# A minibinder against a Brevibacterium metallopeptidase family protein

The target, a metallopeptidase family protein from Brevibacterium, or possibly one domain of it: MSPSRRHDRHGRTPQLFRAPVPAQRTRTEAFALLAARLFADIRARVDGELDDVVLTIDDVPPADAGLELGRVLQATPAAPATLVLHRLPIADRCLDEMELADLVADVLADQAALLSGLDPDDLRPR

The starting binder, 85 residues long: SEEKIKEILRLSEKLLEIARERGSSKLMTSAIVIQFEAEKGLSESEKSVMFRMAEKMLDVLKDVDDESAKEMIELVKKIIEILEQ

Modelled complex:
């Protein structure tokens, strides 16, 4: 029996600086991209009426919000209207990417309806 | 223009790299939204969304005093300059 290992013919030092490789997305980044896409679909349905609305994502709700999935901050003279999604409460209710997309779309539709006065059923995907 | 879109994408990718290293969900979200909108184009709709996200990043960074935050602020300001052209 030969327990000794052959020495490595080539080092493991990688070649420096190749063409850029696209960054892999974390769960937070994937959630943000999904939310951006779904909100853009809503904005297209209302002909850009909500284009100056800020979309933001927090991992957890504020301490006084309980278990909310998101929140709408109405516009003020000092700040634009803001849609807040709470990523972890949303994700915790979902078993897969299809359920996640459905729930995010529902939350965004309800939030957009609050700001626009439209029926949330008209803002959800078909 | 296509040249402006490519520059915004380059700047936002750098922003995303720094935001990822900082562990900031808010900064990562803003960078991702800017990238998504820039890939769609530079109509008034996309520019409005990107501008609002850029302003949000500056608001998040205003109370942070370190070198990576200063770098992010510079990158965001360059994006705003392109959007205002």
């Amino acid at each position: 029996m030969s327990p000794s290992r052959r020495h490595d013919r080539h080092g493991r030092t990688p070649q420096l600086f190749r063409a850029p490789v696209p960054a892999q997305r974390t769960r937070t980044e994937a959630f943000a991209l999904l939310a951006a896409r779904l909100f853009a679909d809503i904005r297209a349905r209302v002909d850009g009426e909500l284009d100056d609305v800020v979309l933001t994502i927090d991992d957890v709700p504020p301490a006084d919000a309980g278990l909310e999935l998101g929140r709408v901050l109405q516009a003020t003279p000092a700040a634009p209207a803001t849609l807040v999604l709470h990523r972890l409460p949303i994700a915790d209710r979902c078993l897969d990417e299809m359920e996640l997309a459905d729930l995010v779309a529902d939350v965004l539709a309800d939030q957009a309806a609050l700001l626009s006065g439209l029926d949330p059923d008209d803002l959800r995907p078909r | 223009s296509e040249e402006k879109i490519k520059e915004i994408l380059r700047l936002s990718e750098k922003l995303l790299e720094i935001a990822r290293e900082r562990g900031s969900s808010k900064l990562m979200t803003s960078a991702i939204v800017i990238q998504f909108e820039a890939e769609k184009g530079l109509s008034e709709s996309e520019k409005s969304v990107m501008f609002r996200m850029a302003e949000k990043m500056l608001d998040v960074l205003k109370d942070v005093d370190d070198e990576s935050a200063k770098e992010m602020i510079e990158l965001v300001k360059k994006i705003i300059e392109i959007l205002e052209q």

The site combines a target helix, from T28 to R43, with a strand, from V54 to D58, and the loops around R25 and D51. The binder's first helix meets target E29, its second lies along the target helix, and its third reaches the strand and the D51 loop. All structures and effects on binding here come from computation, not experiment.

## The target's helix and strand

The first design makes K26P and M28Q in the binder's second helix, where K26 forms a salt bridge with target D58 and M28 rests on target T28. With these replacements, binding is expected to be far better, and both are carried forward. P26 only grazes target T56, I57 and D58, while Q28 lies against target E29 and hydrogen bonds to it and to T26. Proline may steady the start of the helix, and glutamine suits polar neighbours, but their effects cannot be separated.

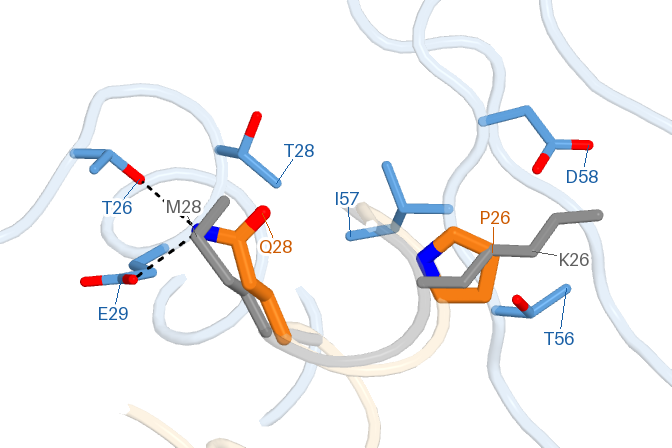
K26P and M28Q near target T26, E29 and D58, with old side chains gray, new ones orange and target residues blue. Each close-up shows one of several predicted models, with close polar atoms joined by dashes; some don't hold up in repeat predictions, and the text doesn't count them.

Next come M53Q and K56F in the third helix, where both old residues lean on target V54. After these, the binder is predicted to bind more tightly, and this becomes the best design so far. Q53 still touches V54 and adds a hydrogen bond to the backbone of target L55, while F56 covers target V54 and T56. An amide can satisfy an exposed strand backbone and a ring can shield its side chains, so either may contribute.

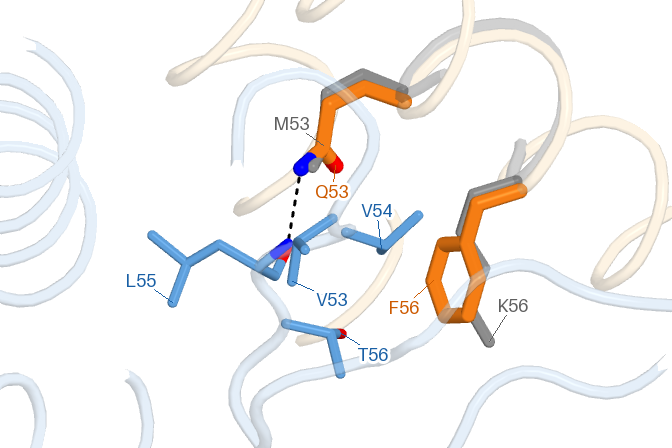
M53Q and K56F beside target V54, L55 and T56.

I32Q and F36H replace an isoleucine that sits on target A32 and L33 and a phenylalanine that spans target L33, A36, R37 and A40. In the model, they render the binder far less sticky, and are dropped. Q32 keeps the old contacts and hydrogen bonds to the target E29 backbone, but H36 retains only R37. Two polar side chains probably make a poor cover for this largely nonpolar face.

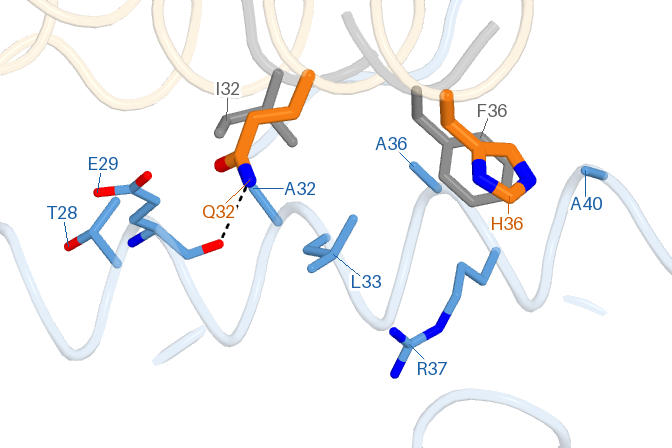
I32Q and F36H against target E29, A32, L33, A36 and R37.

Q28M and I32V remove the glutamine bonded to target E29 and shorten the residue on target A32 and L33. Against the best design so far, they are predicted to leave binding about unchanged, and are not kept. M28 touches target T28 and E29, and V32 still reaches A32 and L33. The glutamine's hydrogen bond looks dispensable, hinting that the earlier gain owed something to replacing K26.

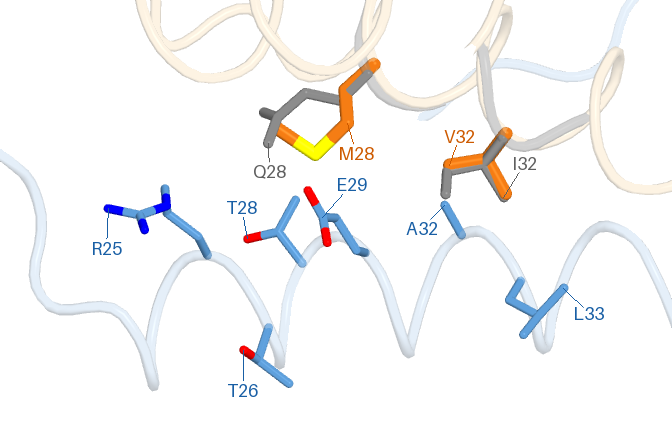
Q28M and I32V near target T28, E29, A32 and L33.

## The flanking loops and the helix face

Binder Q35 just brushes target R25, and binder S48 hydrogen bonds to the target D51 backbone. For the Q35E and S48H variant, we'd expect binding on par with the best design so far, which stays in place. E35 gains a salt bridge with R25, and H48 lies against target D51 and D52. An exposed charge pair may gain little over contact with water.

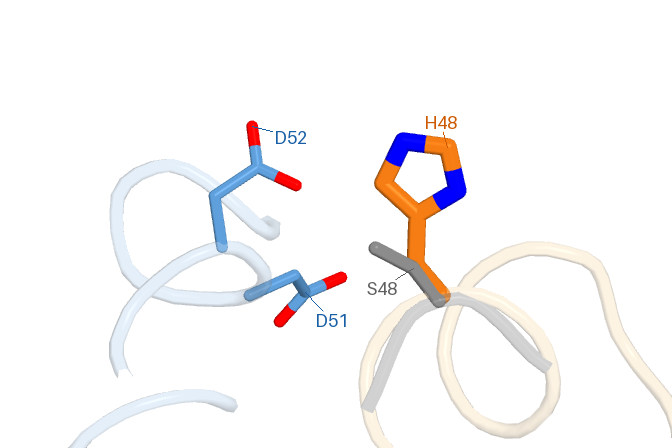
S48H beside target D51 and D52.

S45V and S48M replace two serines that hydrogen bond to target D51. If both are made, binding is expected to be comparable, and the serines stay. V45 touches D51 and M48 touches target D51 and D52, while binder V49 loses D51. This acidic loop seems not to need those hydrogen bonds.

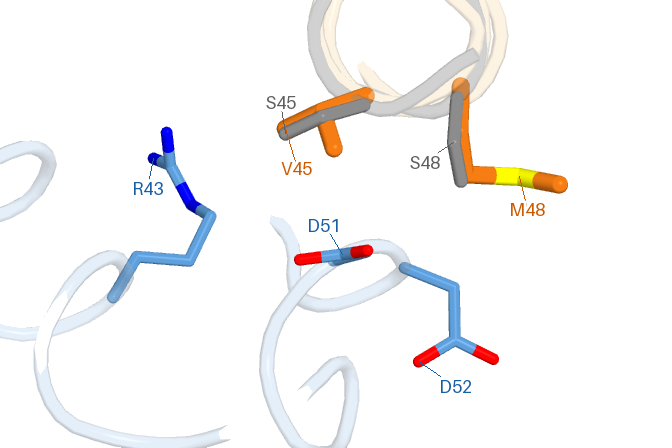
S45V and S48M near target R43, D51 and D52.

Q28L and I32V return to the binder residues on target E29 and on target A32 and L33. After these, the binder is predicted to bind as before, and neither is adopted. L28 meets target T28 and E29, much as methionine does, and V32 holds the isoleucine's contacts. Position 28 apparently accepts polar and nonpolar side chains alike.

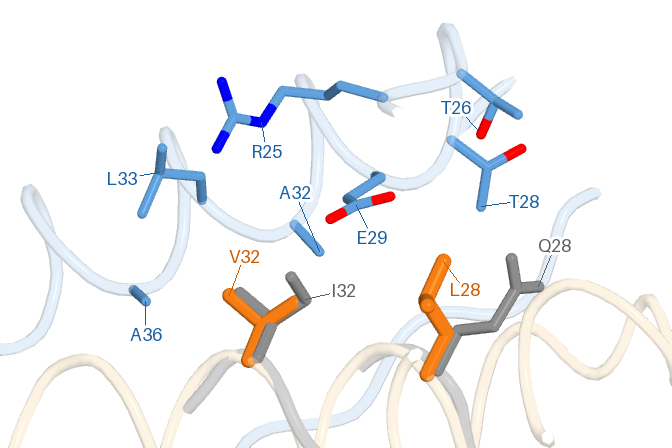
Q28L and I32V near target T28, E29, A32 and L33.

Q35I and K40V replace the glutamine skimming target R25 and a lysine close to the like charge of target R43. In the model, they render the binder no more or less sticky, and are set aside. Neither new residue makes a lasting contact with the target. Any repulsion from the lysine was probably small.

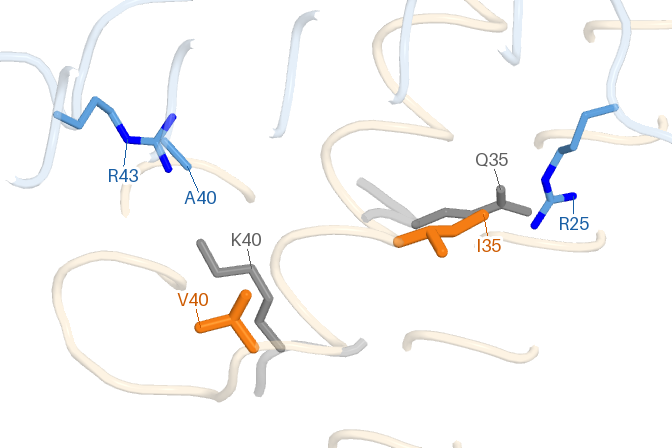
Q35I and K40V with target R25, A40 and R43.

I32F enlarges the residue on target A32 and L33, and K40I again removes the charge near target R43. Against the best design so far, predicted binding is about the same, so neither is kept. F32 extends to target E29, while I40 has no stable partner. Binder L16 loses E29 as binder T29 gains target L55, so the ring may be accommodated by a small shift.

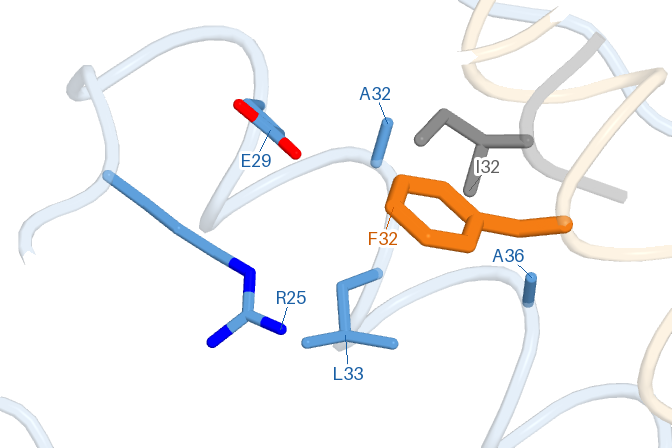
I32F against target E29, A32 and L33.

I32Y alters that same contact with target A32 and L33, and S45H replaces a serine bonded to target D51. For this variant, we'd expect binding to match the best design so far, which again stands. Y32 keeps the nonpolar contacts and hydrogen bonds to target R25 and E29, while H45 preserves a bond to D51. Tyrosine may be tolerated because its ring still covers the helix, though the extra bonds bring no evident benefit.

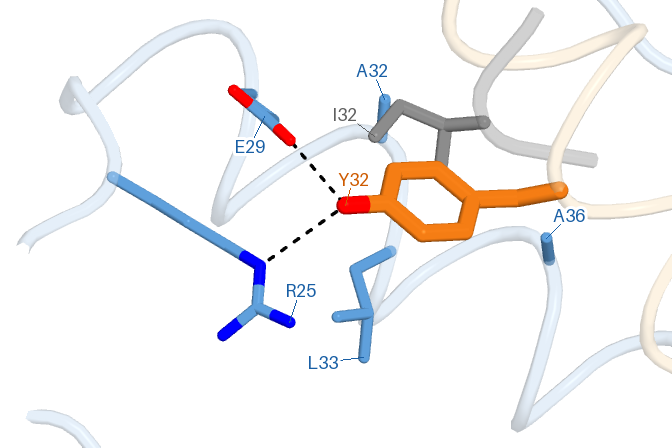
I32Y with target R25, E29, A32 and L33.

## The strand, the helix and the patch around target E29

Binder Q53 touches target V54 and bonds to the L55 backbone, and binder F56 covers target V54 and T56. If Q53M and F56G are made, binding is expected to be far poorer, and the pair is discarded. M53 hardly reaches V54 and L55, and G56 makes no lasting contact. Losing both the bond and the ring probably releases the strand, and glycine may also weaken the binder's helix.

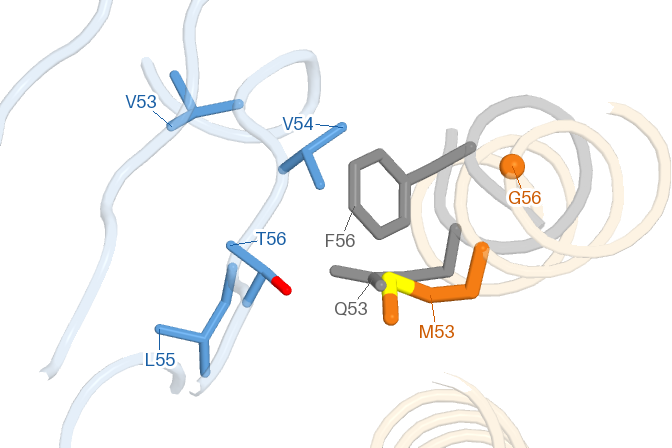
Q53M and F56G beside target V54, L55 and T56.

In the first helix, E13R replaces a residue grazing target A23, and L16A trims one resting on target E29. After these, the binder is predicted to bind much as before, and neither goes forward. R13 finds no steady partner, A16 scarcely reaches E29, and binder Q28 loses its bond to E29. These contacts appear peripheral.

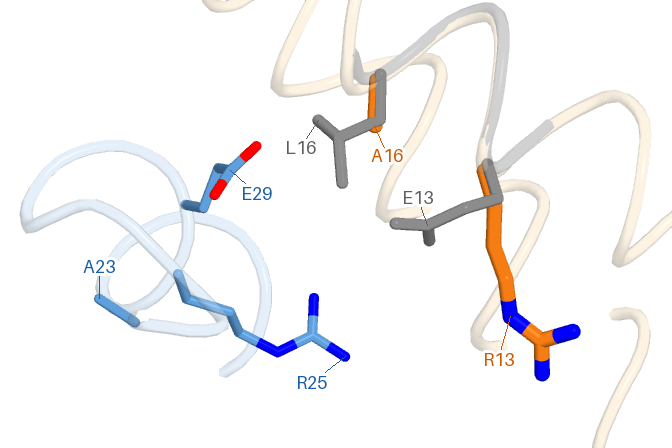
E13R and L16A near target A23, R25 and E29.

P26M replaces the proline skimming target T56 to D58, and F36L the ring spanning target L33, A36, R37 and A40. In the model, they leave the binder about as sticky, and are not retained. M26 only brushes target T56 and I57, and L36 keeps all but A40. Proline itself thus seems unnecessary, and leucine appears to supply enough nonpolar cover.

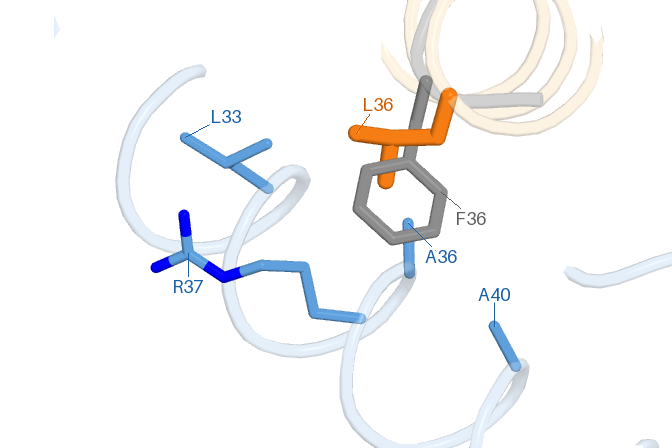
F36L against target L33, A36, R37 and A40.

L16F and R20S alter the leucine on target E29 and an arginine that touches target T26 and forms a salt bridge with E29. Against the best design so far, they are predicted to give a poorer binder, and are dropped. F16 still meets E29, but S20 has no stable contact, and binder Q28 also lets go of E29. The lost salt bridge is a plausible cause, although the bulk of F16 may contribute.

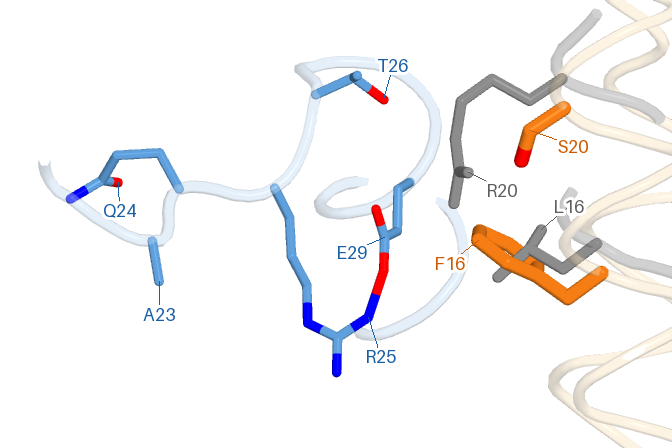
L16F and R20S near target R25, T26 and E29.

L16F is then paired with Q53N, changing the leucine on target E29 and shortening the glutamine that touches target V54 and bonds to the L55 backbone. For this variant, we'd expect much weaker binding, and it is not kept. F16 again meets E29, while N53 only grazes V54 and L55 and loses the bond. Asparagine is probably too short, but F16 appears in both weakened designs and cannot be cleared.

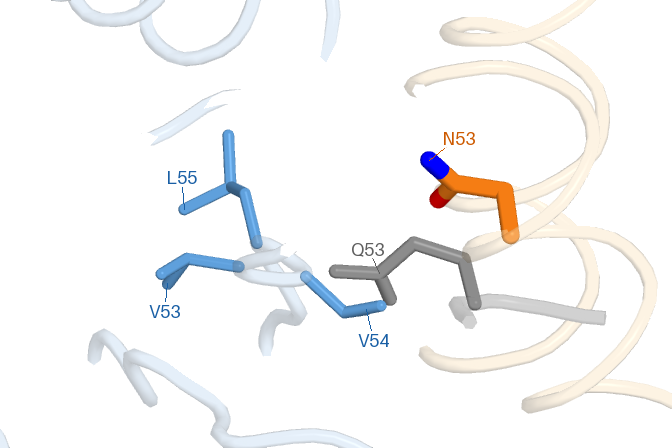
Q53N beside target V53, V54 and L55.

L16T replaces the same leucine on target E29, and E37D shortens the binder's salt bridge partner for target R43. With these, binding is expected to be comparable, and the best design so far stands. T16 still touches E29 and D37 still pairs with R43, so the shorter side chains seem to do the same jobs.

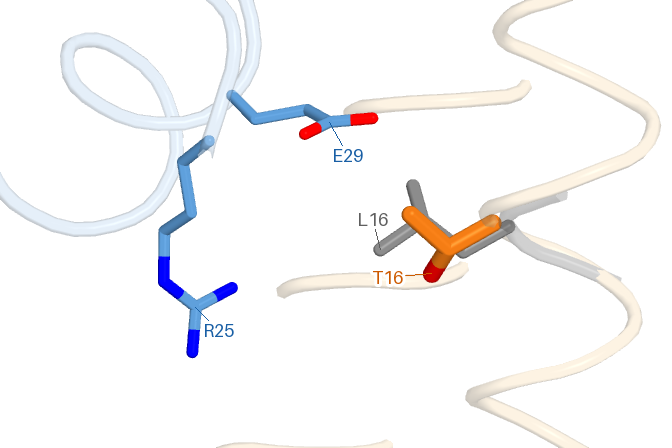
L16T near target R25 and E29.

## What this target wants from a binder

The best design overall carries K26P, M28Q, M53Q and K56F, and is predicted to bind far better than the start, with a confidently modelled interface.

Its sequence: SEEKIKEILRLSEKLLEIARERGSSPLQTSAIVIQFEAEKGLSESEKSVMFRQAEFMLDVLKDVDDESAKEMIELVKKIIEILEQ

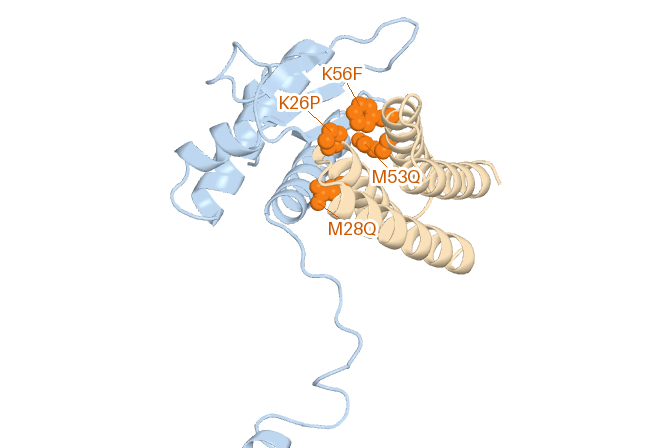
The final complex, with the target pale blue, the binder pale orange and side chains that differ from the start as orange spheres.

Because replacements came in pairs, the role of each position is an inference. At the target strand, the predictions favor a glutamine at binder position 53, long enough to reach the L55 backbone, together with an aromatic ring at 56 over V54 and T56. On the target helix, they favor nonpolar cover of A32, L33 and A36: isoleucine, valine, phenylalanine or tyrosine at binder position 32, and phenylalanine or leucine at 36. They also favor keeping binder R20 opposite target E29, and proline or methionine over the original lysine at binder position 26.

Binder positions 13, 28, 35, 40, 45 and 48 tolerate the changes tried, and either acid serves at 37. New polar contacts at the rim bring no predicted gain. The changes to avoid are glutamine and histidine together at binder positions 32 and 36, loss of reach or bulk at 53 and 56, removal of R20, and possibly phenylalanine at 16.